# Nanobody mutations against a Micromonosporaceae polyketide cyclase

The target is a polyketide cyclase from Micromonosporaceae, possibly one domain of it.

Target sequence: MTTVDVTVLIDRPIEEVYGFVTDLRNEPKWWLGVSRAERLAGDGGVGTRYTLEAKLLGLSVPTDIEVTEADPPHRLTIVAGGKMPYVCRYAFQPGAKGTELSVTAEIESKFPWRYLGPVLTLVMRHHLRRLNRILAN

Starting nanobody, numbered sequentially like the target: EVQLVESGGGLVQAGGSLRLFCAASGFTFSSYMMAWLRQAPGKRREWVALIVTDGRTYYADSVKDRFTISRDNAKNTVSLQMNSLKPEDTAIYFCARIGDRVYDLWGQGTQVTVSS

Co-folded model of the target and the binder:
Amino acid sequence: MTTVDVTVLIDRPIEEVYGFVTDLRNEPKWWLGVSRAERLAGDGGVGTRYTLEAKLLGLSVPTDIEVTEADPPHRLTIVAGGKMPYVCRYAFQPGAKGTELSVTAEIESKFPWRYLGPVLTLVMRHHLRRLNRILAN
Amino acid sequence: EVQLVESGGGLVQAGGSLRLFCAASGFTFSSYMMAWLRQAPGKRREWVALIVTDGRTYYADSVKDRFTISRDNAKNTVSLQMNSLKPEDTAIYFCARIGDRVYDLWGQGTQVTVSS
Repeated sequence: MTTVDVTVLIDRPIEEVYGFVTDLRNEPKWWLGVSRAERLAGDGGVGTRYTLEAKLLGLSVPTDIEVTEADPPHRLTIVAGGKMPYVCRYAFQPGAKGTELSVTAEIESKFPWRYLGPVLTLVMRHHLRRLNRILAN
Repeated sequence: EVQLVESGGGLVQAGGSLRLFCAASGFTFSSYMMAWLRQAPGKRREWVALIVTDGRTYYADSVKDRFTISRDNAKNTVSLQMNSLKPEDTAIYFCARIGDRVYDLWGQGTQVTVSS
């Protein structure tokens, strides 16, 4: 079990940040490895289902997702199945100039690499910084 | 044979406690995240609690501080301790496995009825 925990400040109001980030159909816009995202059921609340497609070595790797907790505009929890199942919690708090977004992920990996946690943390931070750039425009 | 079997449901008065068990067989239990869900009459199925492979736990707000999920990898069981039960906790409770799909294996469910 690998834990990733990253916090970023986004220079936009909390409702806008929540709406963009928690609609997982937006993932291809800010997450470089995600090529497709589709909402299969639900409206974004608990029980909403998504499928995401990521590219890995030229292969399309689907990820099946369910929203297990939603408290707009403050919190969303998802659980994902697939080759690396995970639980991801998004937390949003208002700040003086924008939104503090904290992302905590618990990731199952059968790959025994000691740098997996640090690498995944850097990847998450990179994408959250990219997200801030996209939304601040 | 890959299966999950829930037990421990029953009738209990409001304010009481009940412990559910889920027995897993036919797969490497310690390698999977496990969840409890519930479905009340006329309502959609809802997630209750999740336990990951290293034992960290997550709870729905409606049950936080009243329910405790735990696992025993030696016995291939996951359990749900339910305290301070309320009539709104009345539901069929399901044990589920998270694998290649979200909830790729389900039990048959066990009924919990909380009377006022």

Every structure and binding effect here comes from computed models of the complex, not from measurement.

## Round 1

L50->I + Y58->F + G99->R + Y103->K alters the starting design, our first reference. In CDR2, L50 grazes target V87, while Y58 rests on V87 and hydrogen-bonds to E106. In CDR3, G99 makes a backbone hydrogen bond with target G82, and Y103 lies against E66.

What this variant does to predicted binding is reduce it sharply. No reliable pose emerges. Arginine may crowd the close backbone approach at 99, but any of the four could contribute.

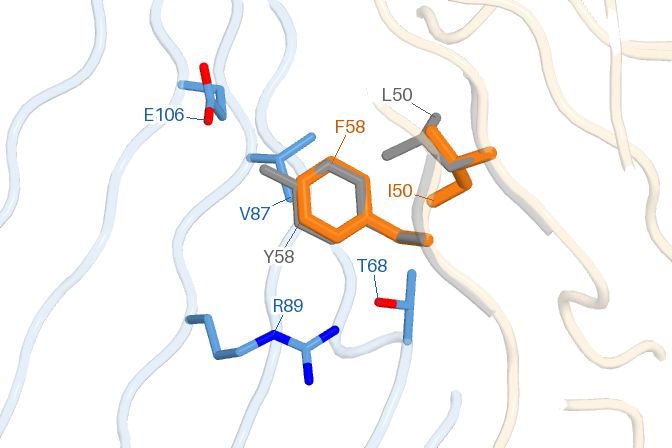
Y58->F and L50->I overlaid on the earlier pose near target T68, V87, R89 and E106, with old side chains gray, new ones orange and target residues blue. Here and below, any dashes link polar atoms that lie close in one sampled model; a bond that most other predictions lack is treated as absent in the text.

## Round 2

V52->L lengthens a CDR2 side chain that touches the target's N-terminal M1.

According to the prediction, the binder gets better at holding the target. Leucine keeps M1 and also reaches target E106, so the extra length probably fills a gap beside that strand. This becomes the reference.

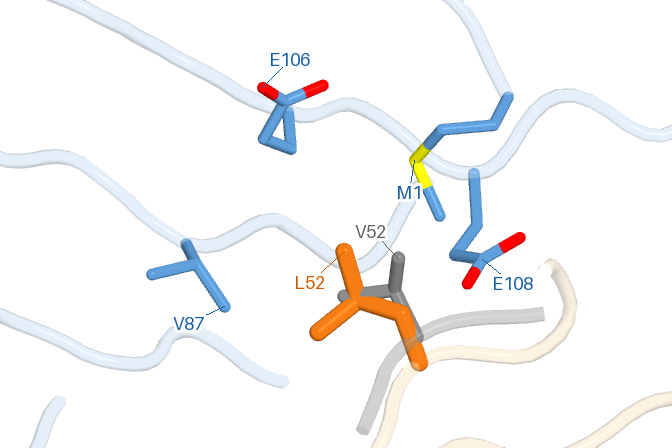
V52->L with target M1, V87, E106 and E108.

## Round 3

Next is L50->K + R56->H + Y58->R + V102->F. L50 now contacts target V79, R56 in CDR2 forms a salt bridge with E106, and Y58 lies on V87 and R89. V102 in CDR3 nestles against target D64, V79 and A80, its backbone hydrogen-bonded to D64.

Relative to the reference, predicted binding deteriorates badly, with no dependable pose. Plausible causes include a weakened salt bridge, new positive charges near target V79 and R89, and a ring too large for the valine's site.

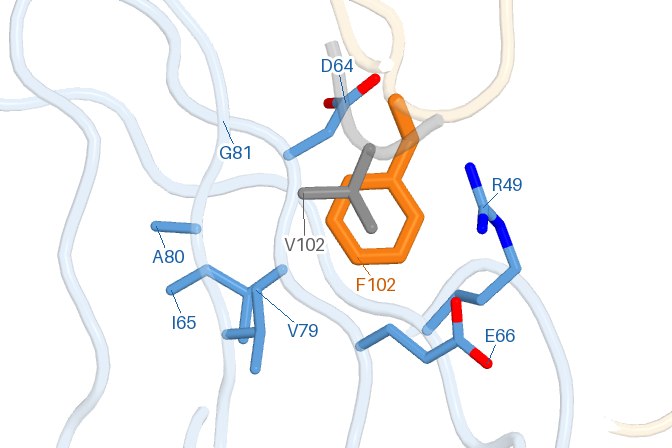
V102->F among target D64, I65, E66, V79 and A80.

## Round 4

D54->Q removes a negative charge from a CDR2 residue that sits against target M1.

The effect on modelled binding is essentially nothing. Glutamine makes the same contact, suggesting that the charge matters little here. The reference keeps D54.

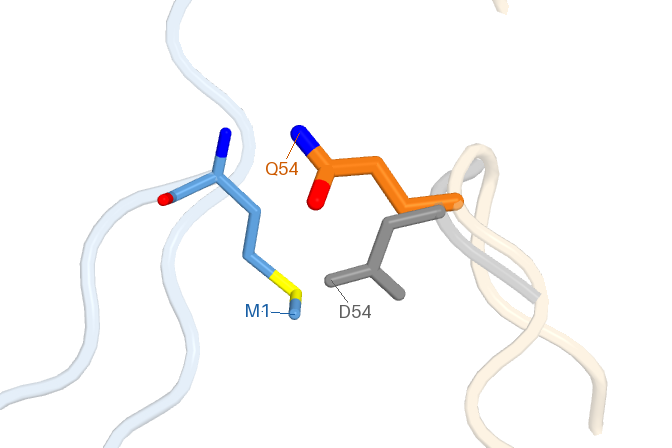
D54->Q beside target M1.

## Round 5

This round tests L52->V + R56->K + I98->G + R101->E. L52 touches target M1 and E106, and R56 pairs with E106. In CDR3, I98 covers target V79 and R101 forms a salt bridge with D64.

The prediction makes this binder much worse at holding the target, and it cannot be placed reliably. Besides undoing round 2, the set strips a hydrophobic side chain from target V79 and puts an acid beside D64, both likely costs.

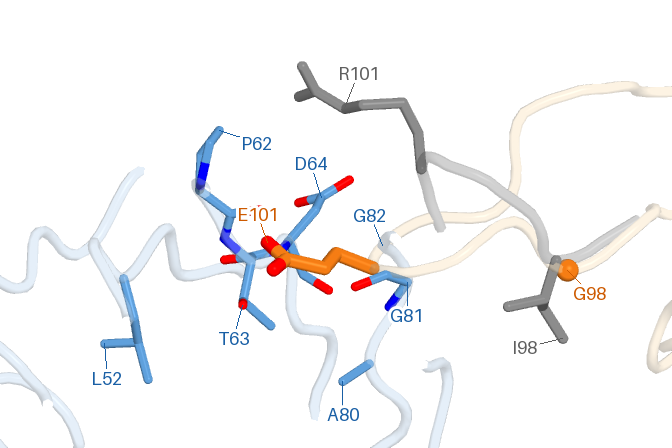
R101->E and I98->G overlaid on the earlier pose near target T63, D64, A80, G81 and G82.

## Round 6

T53->S + R101->K makes two conservative swaps. T53 in CDR2 leans on target E108 and hydrogen-bonds to it through both backbone and side chain. R101 has its salt bridge to target D64.

For this pair, predicted binding improves over the reference. Serine keeps both hydrogen bonds without threonine's packing, while lysine only brushes target D64, G81 and G82. The contacts don't explain the gain, though the D64 salt bridge appears dispensable. Both mutations carry forward.

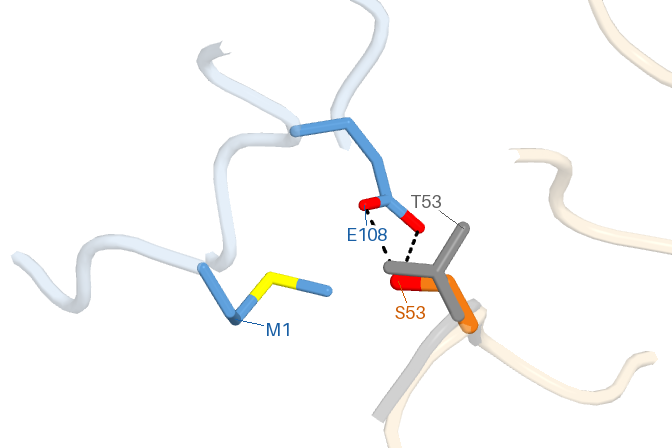
T53->S with target M1 and E108.

## Round 7

Now comes S31->D + G99->S + D100->R + V102->R. S31 in CDR1 skims target E108, and G99 and D100 both bond to the backbone of G82. V102 is tucked among target D64, I65, V79 and A80.

What these mutations do to expected binding is cut it drastically, leaving no credible pose. A long, charged arginine seems ill suited to the compact, partly hydrophobic site at 102, and position 99 may need glycine's flexibility. Neither is tested alone.

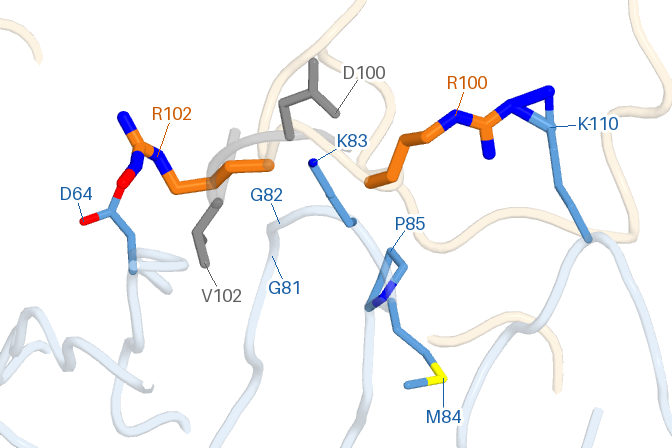
V102->R and D100->R near target D64, G81, G82, K83 and P85.

## Round 8

L52->N + S53->L + K101->D + V102->Y touches two loops. L52 contacts target M1, V87 and E106, and S53 hydrogen-bonds to E108. K101 lightly meets target D64, and V102 sits by V79 and A80.

According to the prediction, the binder becomes far worse at holding the target. With no trustworthy pose, we can only infer why: 52 turns polar, 53 loses its hydroxyl, 101 may repel target D64, and 102 gains considerable bulk.

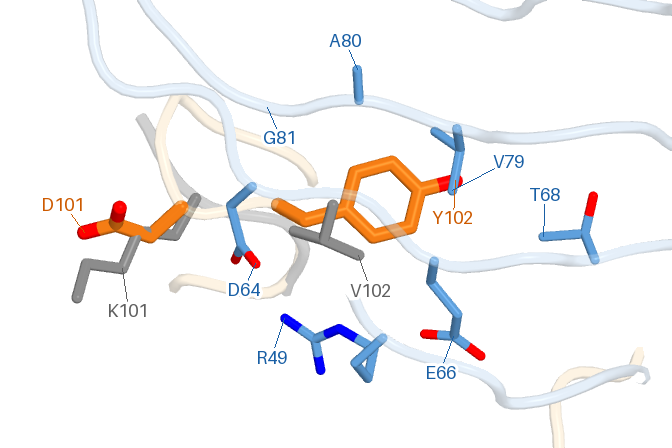
V102->Y and K101->D overlaid on the earlier pose near target D64, E66, V79 and A80.

## Round 9

Here the mutations are D54->Y + R56->K + D100->P + K101->D. D54 touches target M1, R56 pairs with E106, D100 bonds to the G82 backbone, and K101 is near D64.

Against the reference, modelled binding deteriorates severely and no convincing complex forms. Proline lacks an amide hydrogen and restricts the backbone, which could disrupt pairing with target G82. Lysine at 56 and an acid at 101 are also suspects, as in round 5.

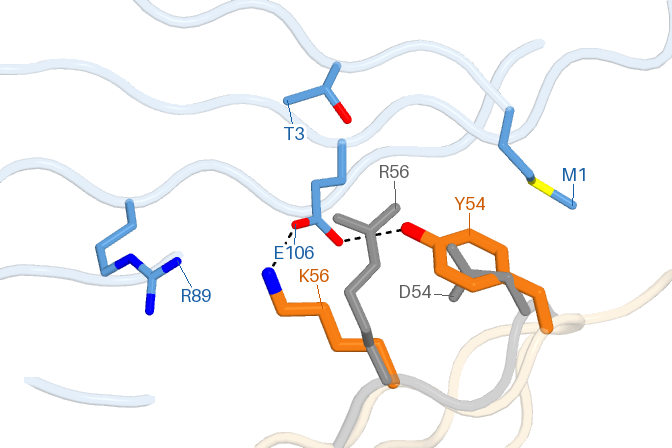
R56->K and D54->Y with target M1, T3, R89 and E106.

## Round 10

L52->I + R56->G changes two CDR2 residues that share target E106. L52 packs against it, along with M1 and V87, and R56 supplies the salt bridge.

What the pair does to predicted binding is reduce it greatly. Isoleucine keeps target M1 and E106 but loses V87, while glycine makes no lasting contact. The missing arginine is the likelier cause, although the isoleucine could share the blame.

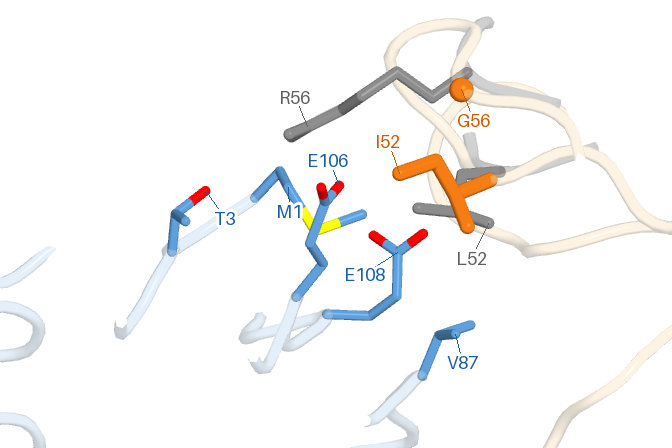
L52->I and R56->G with target M1, T3, V87, E106 and E108.

## Round 11

R56->W + V102->W puts tryptophan in place of both the partner of target E106 and the valine beside target V79 and A80.

The prediction leaves this binder much worse at holding the target, without a settled pose. Tryptophan cannot form a salt bridge, and at 102 it probably pushes the backbone away from target D64. Either could be enough.

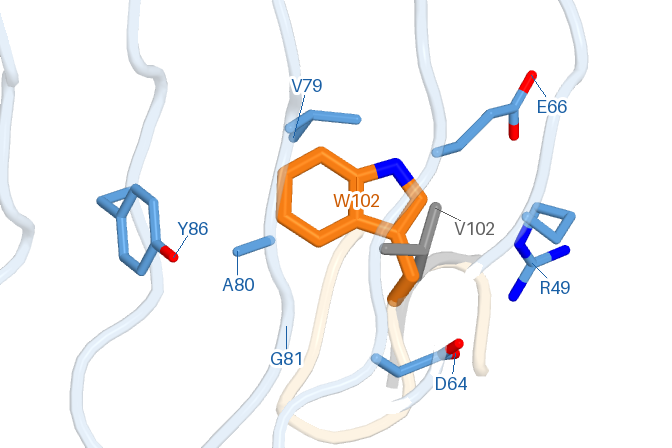
V102->W overlaid on the earlier pose near target D64, E66, V79, A80 and Y86.

## Round 12

G99->E + K101->L stays within CDR3. G99 pairs with the backbone of target G82, and K101 has only glancing contact with D64, G81 and G82.

Here, expected binding deteriorates steeply relative to the reference, and the pose is uncertain. Every replacement of G99 so far belongs to a poorly ranked variant, hinting that a side chain does not fit. Losing the positive charge near target D64 may also hurt.

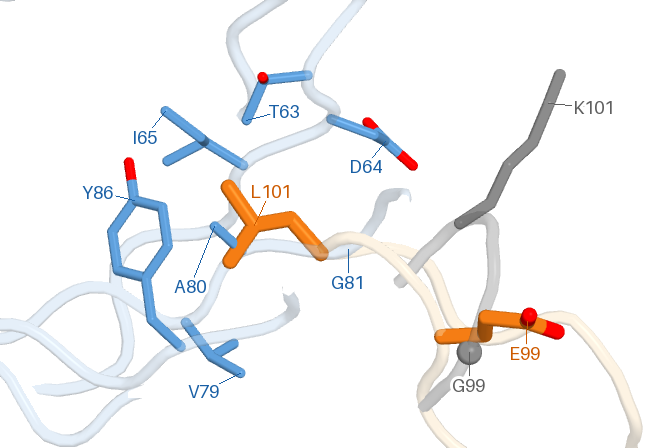
K101->L and G99->E overlaid on the earlier pose near target D64, I65, V79, A80 and G81.

## Round 13

D100->R, on its own, reverses the charge of a residue whose backbone bonds to target G82.

The computed effect on binding is essentially nil. Arginine keeps that bond and adds contact with target K83. A backbone interaction plausibly tolerates either charge, so this mutation alone is unlikely to explain round 7. The reference stays as it is.

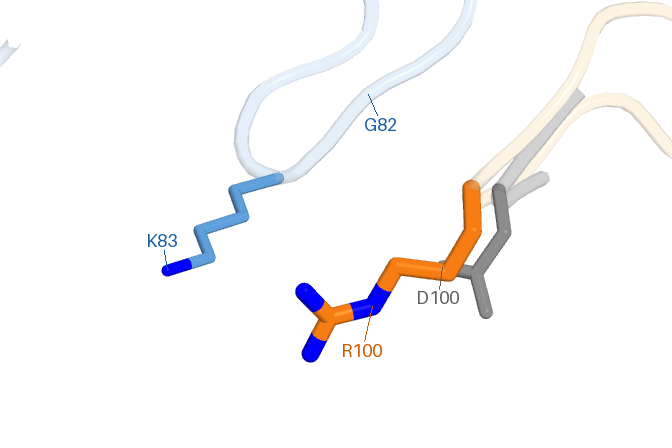
D100->R beside target G82 and K83.

## Round 14

Consider S31->D + Y32->S + Y58->S + D100->R. In CDR1, S31 grazes target E108 and Y32 has no consistent target contact. Y58 lies on target V87 and R89, and D100 bonds to G82.

According to the prediction, this binder is better at holding the target, and it becomes the reference. S58 keeps target V87 and gains a hydrogen bond to R89. D31 and S32 just reach target E108, while R100 retains its G82 bond despite the nearby positive K83.

Elsewhere, W47 gains contact with target E69 and L50 with V87. L52 trades target M1 and V87 for I107, and Y103 loses a hydrogen bond to E66. Removing two tyrosines may let the binder settle differently, but no single mutation can take the credit.

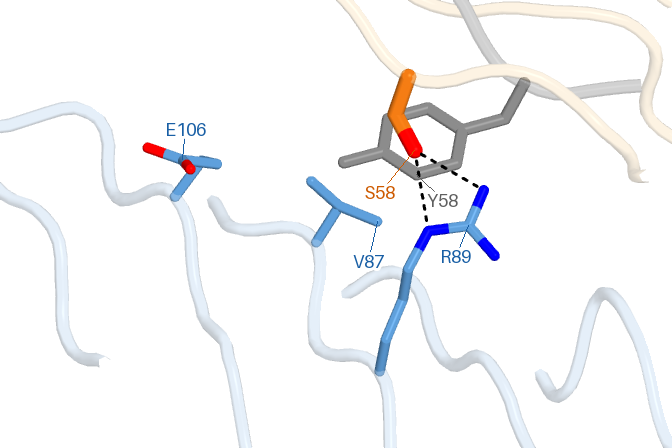
Y58->S with target V87, R89 and E106.

## Round 15

This round brings L50->R + L52->S + I98->F + R100->K. L50 rests on target V87, L52 spans E106, I107 and E108, I98 covers V79, and R100 bonds to G82.

Relative to the reference, predicted binding deteriorates heavily, and no reliable pose is found. Charge against target V87, lost packing at 52 and extra bulk at 98 all seem likelier causes than the mild swap at 100.

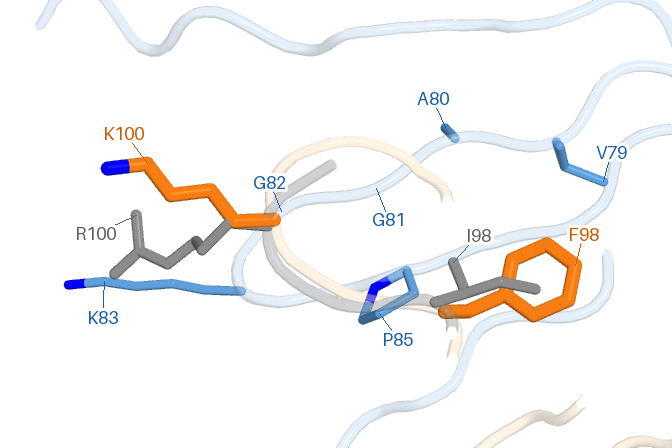
I98->F and R100->K near target V79, A80, G82, K83 and P85.

## What the predictions favor

The best design comes from round 14, with a confidently modelled interface and far better predicted binding than the start. It carries S31->D + Y32->S + V52->L + T53->S + Y58->S + D100->R + R101->K.

Best design: EVQLVESGGGLVQAGGSLRLFCAASGFTFSDSMMAWLRQAPGKRREWVALILSDGRTSYADSVKDRFTISRDNAKNTVSLQMNSLKPEDTAIYFCARIGRKVYDLWGQGTQVTVSS

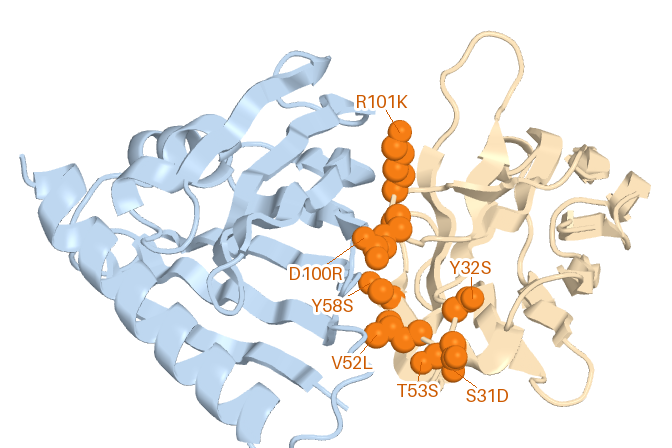
The whole final complex, with the target pale blue, the binder pale orange and side chains that differ from the start as orange spheres.

In CDR2, the predictions favor leucine at 52 along target E106 to E108, the only gain traced to a single mutation. They also favor arginine at 56, which pairs with target E106 and hydrogen-bonds to T2, T3 and I107. Serines at 53 and 58 offer hydrogen bonds to target E108 and R89.

In CDR3, the favored pattern is glycine at 99, backbone pairing of 99 and 100 with target G82, a positive residue at 101 near D64, and a compact valine at 102 against V79 and A80. Aliphatic L50 and I98 cover target V87 and V79. Around them, binder M33 meets target P85 and Y86, W47 meets T68 and E69, and D61 forms a salt bridge with R75.

Positions 54 and 100 each tolerate a change of charge. The models argue against replacing R56 or G99, putting an acid at 101, enlarging 102 or charging 50, although each of those warnings rests on mutations made in combination.